# Mutating a minibinder against a bacterial DUF5675 protein

The target was a bacterial DUF5675 domain-containing protein.

Target sequence: MHLLLTRRWFTLNSTIGDLTLDGQWLCFILEDVVRPSEAPKVYGATAIPYGCYEIALTHSPRFGRILPLLVGVPGFEGVRIHPGNTARDTEGCLLPGHSRTLDAVGQSRLAFASLFARLESAKLRAEKLTIEIVKG

Starting binder: MSLEELFERADEKASELIDLFKKRPGAAEFGRRLVELFERIERGEREAFEEFFRLLERLREEAEREAAQ

The two are predicted to dock like this:
């Protein structure tokens, strides 16, 4: 299962992109601000680098549940996909939603549940889980 | 009930549904059925919302039975 995150809407406060699977639109993803590689990282407010990352479904002590984890993200720890509606909720993570507004996504809990069900189903079929992040 | 209200109600219950679902012994067949249900919800099929709420009730009942053992 290979997810494609295409970053499309960039503001001073956040980044929103389209998440697709085999060309099928799944949801929006809200992230922190994308910064130039030479710029200082703003702790808890910087989007992760472009690239391809493996996803592991692991227990999060912070959230007390199994969440998707992006593995081996350079310069970042604990980058997960989880519910959240605004840029302040990201802290380096990826927030799914079914609608978008300025620096926010809507229906994040439903969008997350749908995405998690797809990831879990693919894991039960022993599929490798990956996400690729590109600029639109 | 409007489609927008159905989405709001499903959003409110989505975390509980996934938490209860993860407690079940999973089979690949059941996981595919759950994905199909979410796809129908995302297309706005009203029957899929009814199935979502019925599934939630079934999962709640299963969890109650396990807690009583």
């Amino acid at each position: 299962m290979h997810l494609l995150l295409t970053r499309r809407w960039f503001t001073l406060n956040s980044t929103i992109g389209d998440l697709t699977l085999d060309g099928q639109w799944l949801c929006f993803i809200l992230e922190d601000v994308v910064r130039p590689s030479e710029a200082p990282k703003v702790y808890g407010a910087t989007a992760i680098p472009y690239g391809c990352y493996e996803i592991a479904l692991t227990h999060s002590p912070r959230f007390g549940r199994i969440l998707p984890l992006l593995v081996g993200v350079p310069g970042f720890e604990g980058v997960r996909i989880h519910p959240g509606n605004t840029a302040r909720d990201t802290e380096g993570c990826l927030l799914p939603g079914h609608s978008r507004t300025l620096d926010a996504v809507g229906q994040s809990r439903l969008a997350f549940a749908s995405l998690f069900a797809r990831l879990e189903s693919a894991k039960l079929r022993a599929e490798k889980l990956t996400i690729e992040i590109v600029k639109g | 009930m409007s489609l927008e209200e159905l989405f709001e109600r499903a959003d409110e219950k989505a975390s509980e549904l996934i938490d209860l679902f993860k407690k079940r012994p999973g089979a690949a067949e059941f996981g595919r059925r759950l994905v199909e249900l979410f796809e129908r919800i995302e297309r706005g099929e009203r029957e899929a919302f009814e199935e979502f709420f019925r599934l939630l009730e079934r999962l709640r009942e299963e969890a109650e039975r396990e807690a009583a053992q």

All structures and binding effects here were computed, not measured.

## Mutant 1

S to T at position 2, I to F at position 18 and P to Y at position 25 together came out ahead of the starting binder in the prediction. In the binder's first helix, I18 had rested against target A113 and F116, and the larger aromatic ring also reached F112. Its second helix gained contacts through A27, A28 and F30, while L34 left target A117. Positions 2 and 25 had no lasting contact before or after, so F18 was the likeliest contributor, though it was not tested alone. This mutant became the baseline.

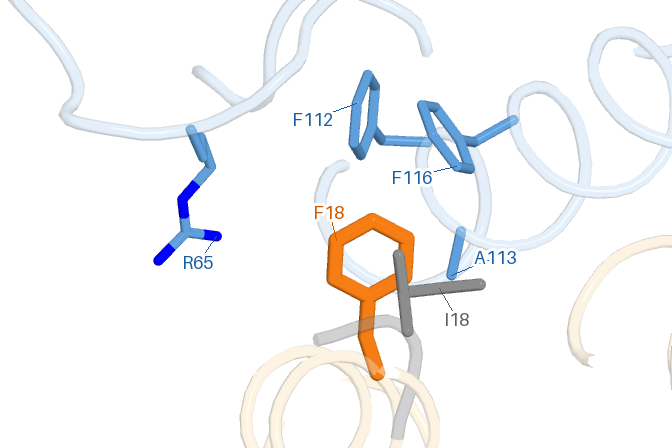
I to F at position 18, with the old side chain gray, the new one orange, and target R65, F112, A113 and F116 blue. Throughout, dashed lines are the polar contacts of just the one model drawn; the text counts only contacts that most of the models share.

## Mutant 2

S to D at position 15 with A to P at position 27 scored far below the baseline. Binder D15 pressed closer to target R109, but P27 only grazed target E120 and L124, where alanine had sat against F116 and E120. Binder F18 and F30 lost some aromatic packing, and the salt bridge from binder D19 to target R65 disappeared. Neither mutation could be blamed individually.

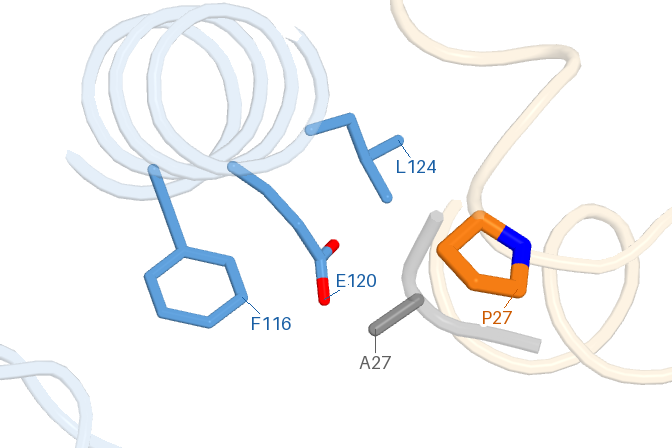
A to P at position 27, with target F116, E120 and L124.

## Mutant 3

K to L at position 22, F to Y at position 30 and F to W at position 38 were predicted to be very harmful together, leaving no reliable binding arrangement. Binder F30 and F38 had lain over target A113 and A117. Alanines let neighbouring rings approach a helix closely, so there may have been little room for an added hydroxyl or a larger ring.

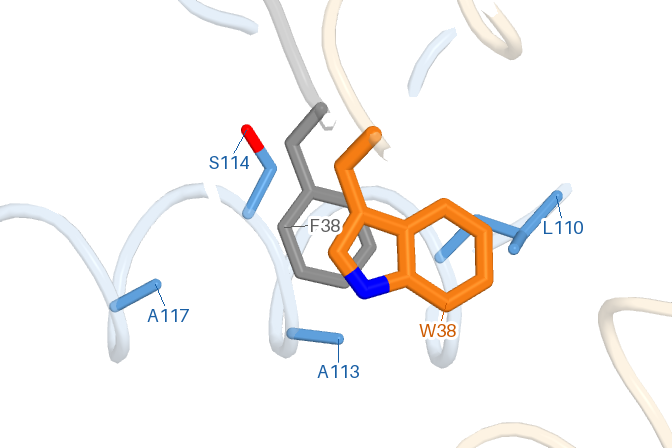
F to W at position 38, with target L110, A113, S114 and A117.

## Mutant 4

Combining E to D at position 8, R to Y at position 32 and E to G at position 42 put the binder far behind in the prediction, with its placement uncertain. Binder E8 and R32 had been peripheral, whereas E42 had hydrogen-bonded to target H98 and S114 and paired with R118. Glycine cannot supply those interactions and tends to destabilize helices, making it the main suspect.

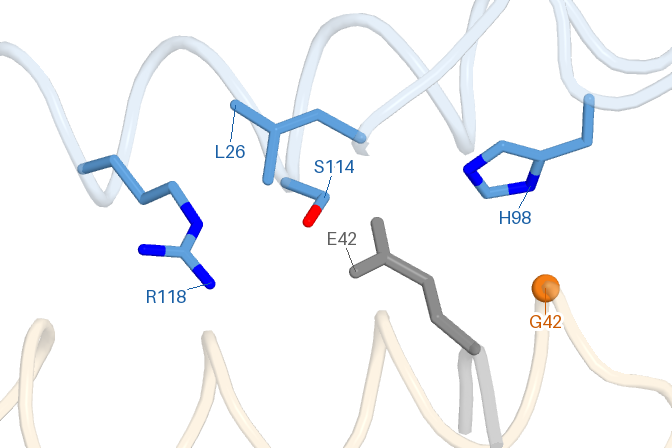
E to G at position 42, with target H98, S114 and R118.

## Mutant 5

S to D at position 15 plus R to L at position 32 scored below the baseline. Both new side chains made fuller contact, D15 with target R109 and L32 with target L124. However, binder A27 left target E120, and binder D19 again lost target R65. An extra carboxylate one turn from D19 may have disturbed that charge pairing.

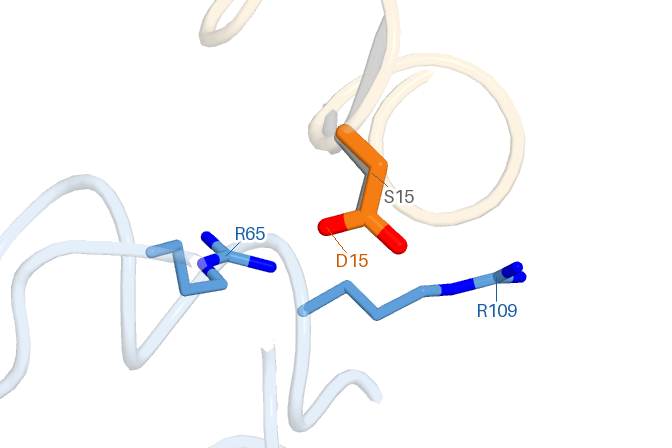
S to D at position 15, with target R65 and R109.

## Mutant 6

With D to E at position 11, A to G at position 28 and R to E at position 32, the design fell far behind in the prediction. No dependable complex emerged. Binder D11 had hydrogen-bonded to the backbone of target S108, R109 and L110 and formed a salt bridge with R109. Aspartate suits the exposed amides at the start of a helix, and glutamate may have been too long. Glycine also removed the binder A28 methyl group that had met target L124.

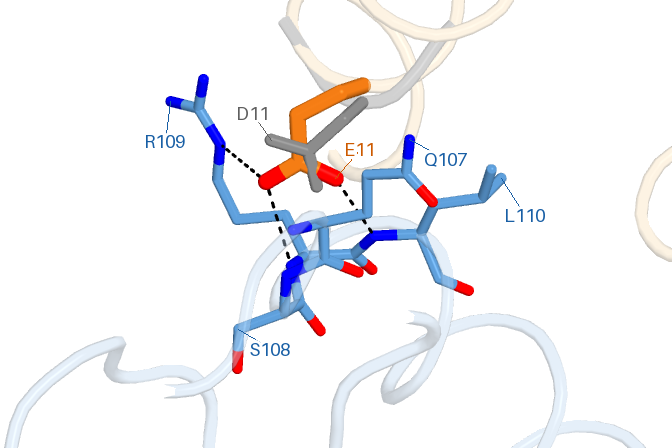
D to E at position 11, with target Q107, S108, R109 and L110.

## Mutant 7

S to D at position 15 and K to I at position 22 scored far below the baseline, and the binder could not be placed with confidence. The original residues had only brushed target R109 and F116, respectively, so their contacts did not explain the size of the drop. D15 was, however, shared with mutants 2 and 5.

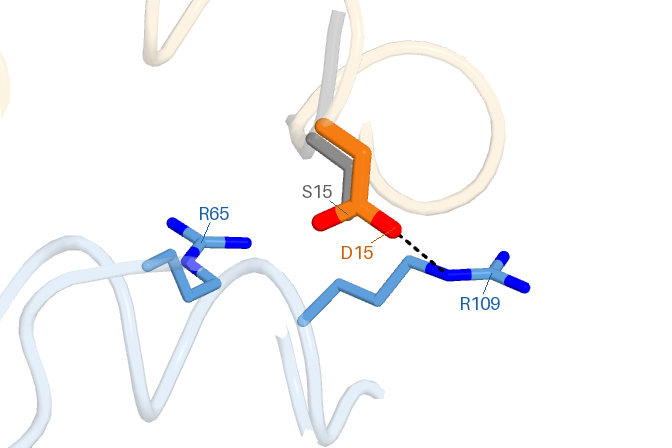
S to D at position 15, beside target R65 and R109.

## Mutant 8

E to A at position 8, D to E at position 11 and K to R at position 22 were predicted to be very harmful as a set. The modelled complex was unreliable. Binder E8 and K22 had made only glancing contact, so suspicion again fell on lengthening D11 and upsetting its bonds to the target backbone.

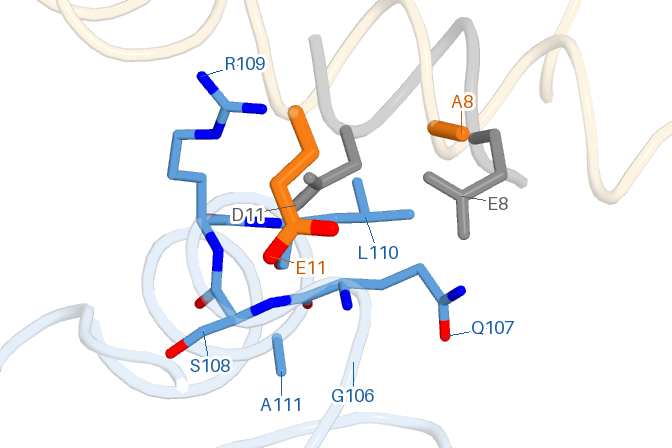
D to E at position 11 and E to A at position 8, overlaid on the baseline pose, with target G106 through A111.

## Mutant 9

The mutant carrying F to L at position 18, D to S at position 19 and F to Y at position 38 scored far below the baseline, with no convincing docking. It gave up the ring beside target F112 and F116 and the charge facing target R65, and added a hydroxyl to the ring against target L110 and A113. Any of these could have mattered.

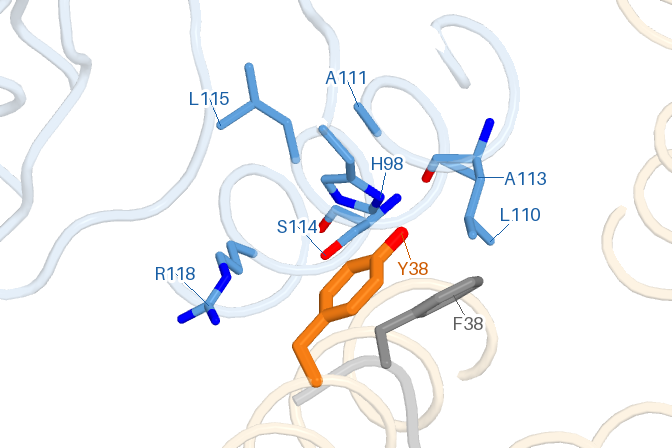
F to Y at position 38, overlaid on the baseline pose, with target residues including H98, L110, A113 and S114.

## Mutant 10

L to F at position 17 with R to L at position 32 came out behind in the prediction. Binder position 17 never settled against the target. As in mutant 5, binder L32 gained hydrophobic contact with target L124 while binder A27 lost target E120, possibly an unfavorable exchange.

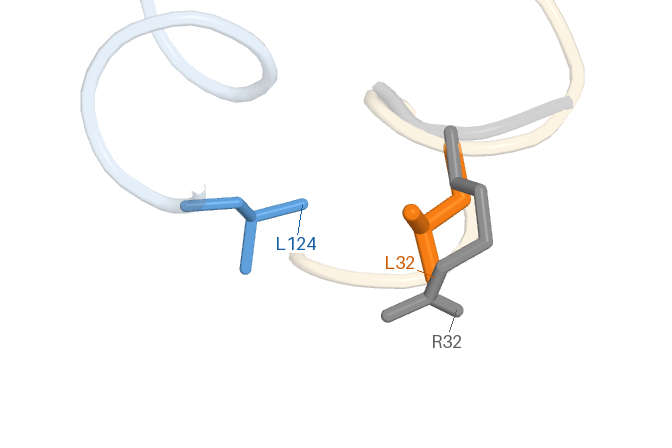
R to L at position 32, with target L124.

## Mutant 11

K to I at position 22 and A to P at position 27 were predicted to be helpful together. Binder P27 kept alanine's contacts with target F116 and E120 and added I66. Binder I22 skimmed target I66 and F116, while binder F18 lost target A113.

Both new side chains plausibly suited this hydrophobic patch, and proline is often tolerated near a helix's start. Each had scored poorly alongside D15, suggesting that the aspartate, or those pairings, had been the trouble. Both mutations were carried into the new baseline.

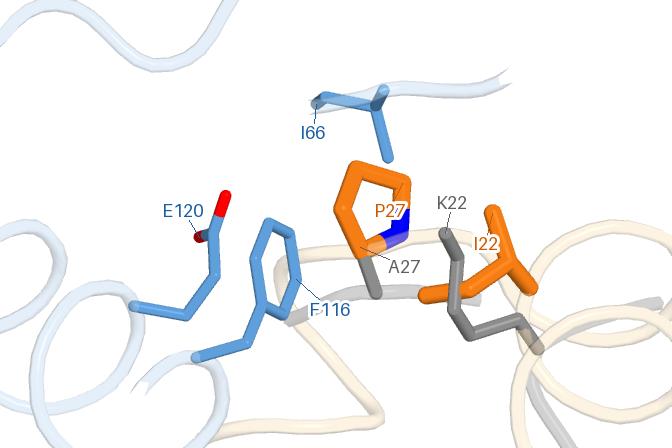
A to P at position 27 and K to I at position 22, with target I66, F116 and E120.

## Mutant 12

F to Y at position 18 with F to S at position 38 scored far below the new baseline and gave no trustworthy complex. Serine removed the binder ring that had covered target L110, A113, S114 and A117, probably leaving a gap. Tyrosine added a polar group that may have sat poorly near target F112 and F116.

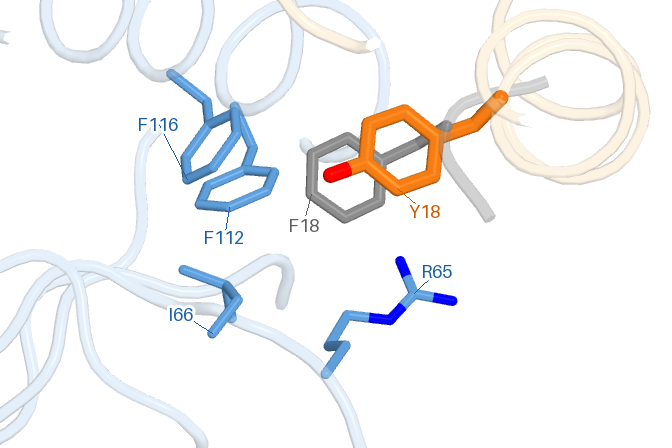
F to Y at position 18, with target R65, I66, F112 and F116.

## Mutant 13

I to L at position 22 and E to D at position 42 were predicted to be harmless, scoring about level with the baseline. Binder L22 settled against target F116. Although shorter, binder D42 kept the hydrogen bonds to target H98 and S114 and the salt bridge to R118, suggesting that the carboxylate mattered more than its reach. Packing was both gained and lost elsewhere, and the baseline stayed unchanged.

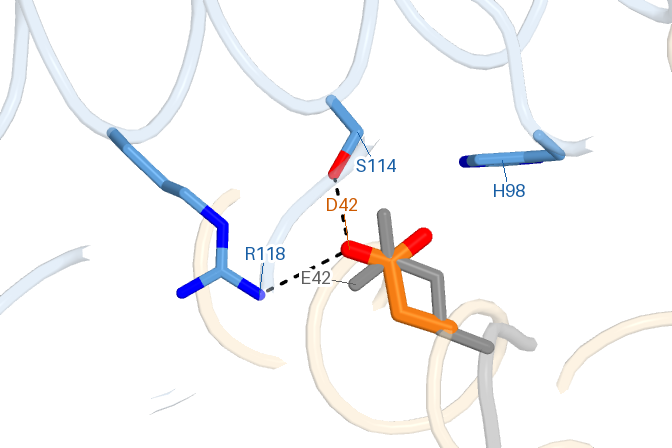
E to D at position 42, with target H98, S114 and R118.

## Mutant 14

A to L at position 28, E to G at position 39 and I to V at position 41 came out far behind in the prediction, without a well-defined binding mode. Glycine removed binder E39's salt bridge to target R118, and leucine may have crowded target L124, where alanine had fitted. Binder I41 had only grazed target L110.

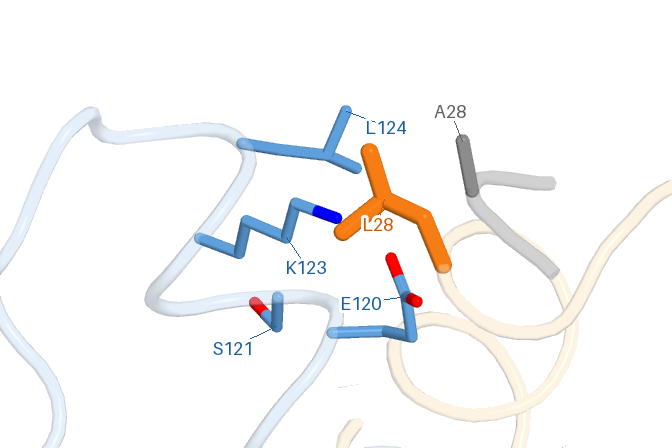
A to L at position 28, overlaid on the baseline pose, with target E120, S121, K123 and L124.

## Mutant 15

Together, D to M at position 11, F to W at position 18 and P to K at position 27 were predicted to be very harmful. The binder's placement became uncertain. Methionine could not reproduce the carboxylate's bonds around target R109, a likely cause, although extra bulk beside target F112 and a new charge near I66 could also have contributed.

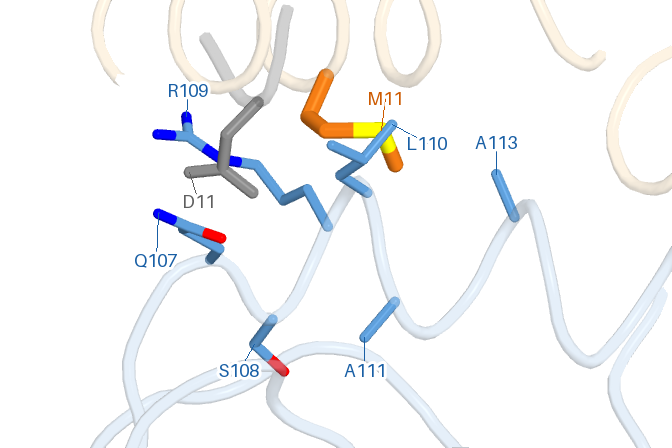
D to M at position 11, overlaid on the baseline pose, with target Q107 through A111 and A113.

## Mutant 16

F to L at position 30 plus V to M at position 35 scored far below the baseline. Binder L30 lost the ring's contacts with target A113, F116 and A117. Binder M35 merely brushed target R118 and S121, where valine had nestled against both and A117. Binder A10 and D11 also lost interactions, including the salt bridge to target R109, suggesting that a poor fit on the second helix had unsettled the first.

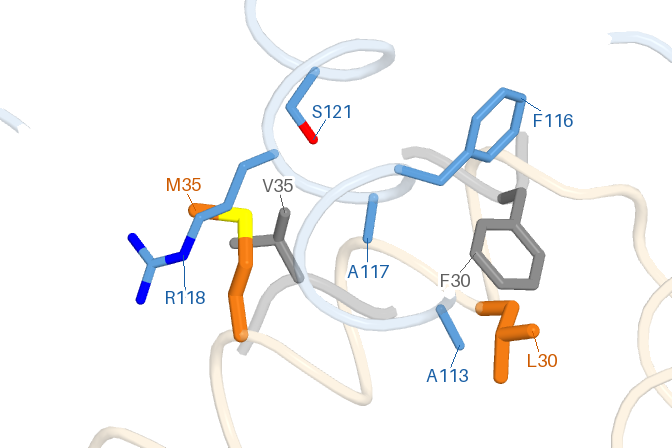
F to L at position 30 and V to M at position 35, with target A113, F116, A117, R118 and S121.

## Mutant 17

I to W at position 22, P to K at position 27 and F to I at position 52 came out behind in the prediction. Binder W22 lay against target I66 and F116, and binder K27 gained a salt bridge to target E120 but approached the like-charged K123. Position 52, in the binder's third helix, lost its faint contact with target L110, and binder F7 left target Q107. Repulsion or altered core packing may have outweighed the gains.

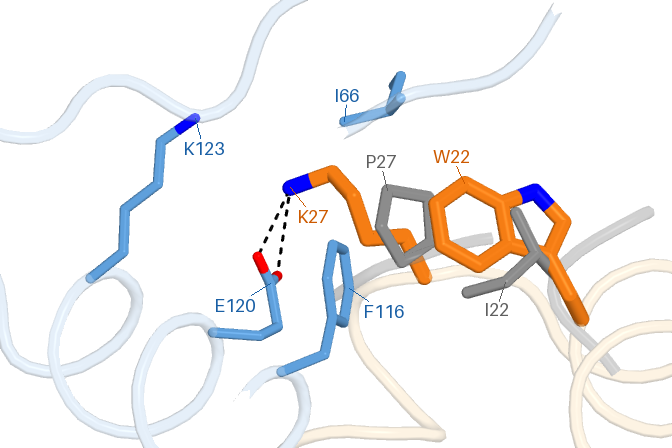
P to K at position 27 and I to W at position 22, with target I66, F116, E120 and K123.

## Mutant 18

F to L at position 7 with F to T at position 38 scored far below the baseline, and no credible complex formed in the prediction. Both binder rings had leaned on target L110, with F38 extending to target A113, S114 and A117. The smaller replacements probably could not cover that surface.

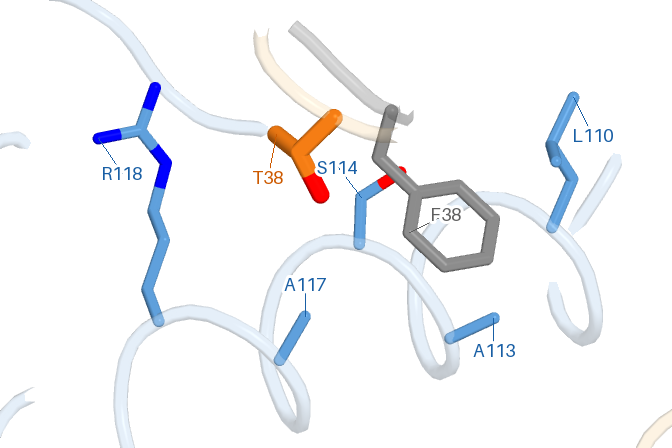
F to T at position 38, with target L110, A113, S114, A117 and R118.

## What the predictions favor

Mutant 11 was the best design overall and scored far above the start, with a confidently predicted interface. It carried T2, F18 and Y25 from mutant 1, plus I22 and P27.

Final binder: MTLEELFERADEKASELFDLFIKRYGPAEFGRRLVELFERIERGEREAFEEFFRLLERLREEAEREAAQ

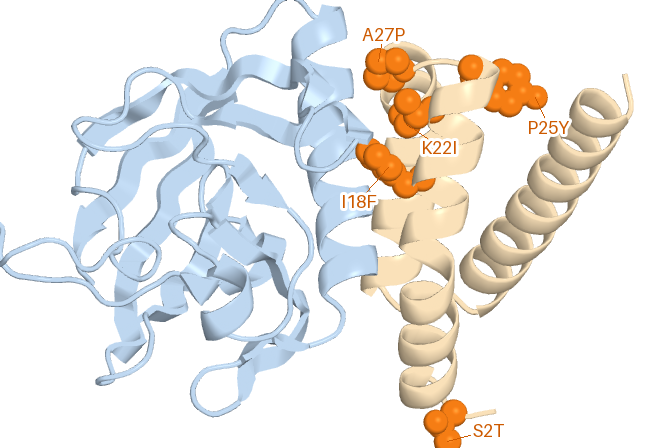
The final complex, with the target pale blue, the binder pale orange and side chains that differ from the start as orange spheres.

The predictions favored two binder helices laid against the target helix running from S108 to L124. Because mutations always came in groups, preferences at single positions remain inferences.

The hydrophobic center favored phenylalanine at binder positions 7, 18, 30 and 38, covering target L110, F112, A113, F116 and A117. Compact binder residues A10, A14, A28 and V35 filled in around them. Near target I66 and F116, the favored pairing was binder P27 with isoleucine or leucine at position 22.

Around that center, the predictions favored acidic binder residues: aspartate specifically at position 11 for the start of the target helix, D19 for target R65, E39 for target R118, and either glutamate or aspartate at position 42 for target H98, S114 and R118.

They disfavored combinations that resized or hydroxylated the binder's central rings, removed those carboxylates, lengthened D11, enlarged A28 or V35, or introduced D15 or L32. Extra contacts at the rim often came with losses elsewhere and did not by themselves ensure better predicted binding.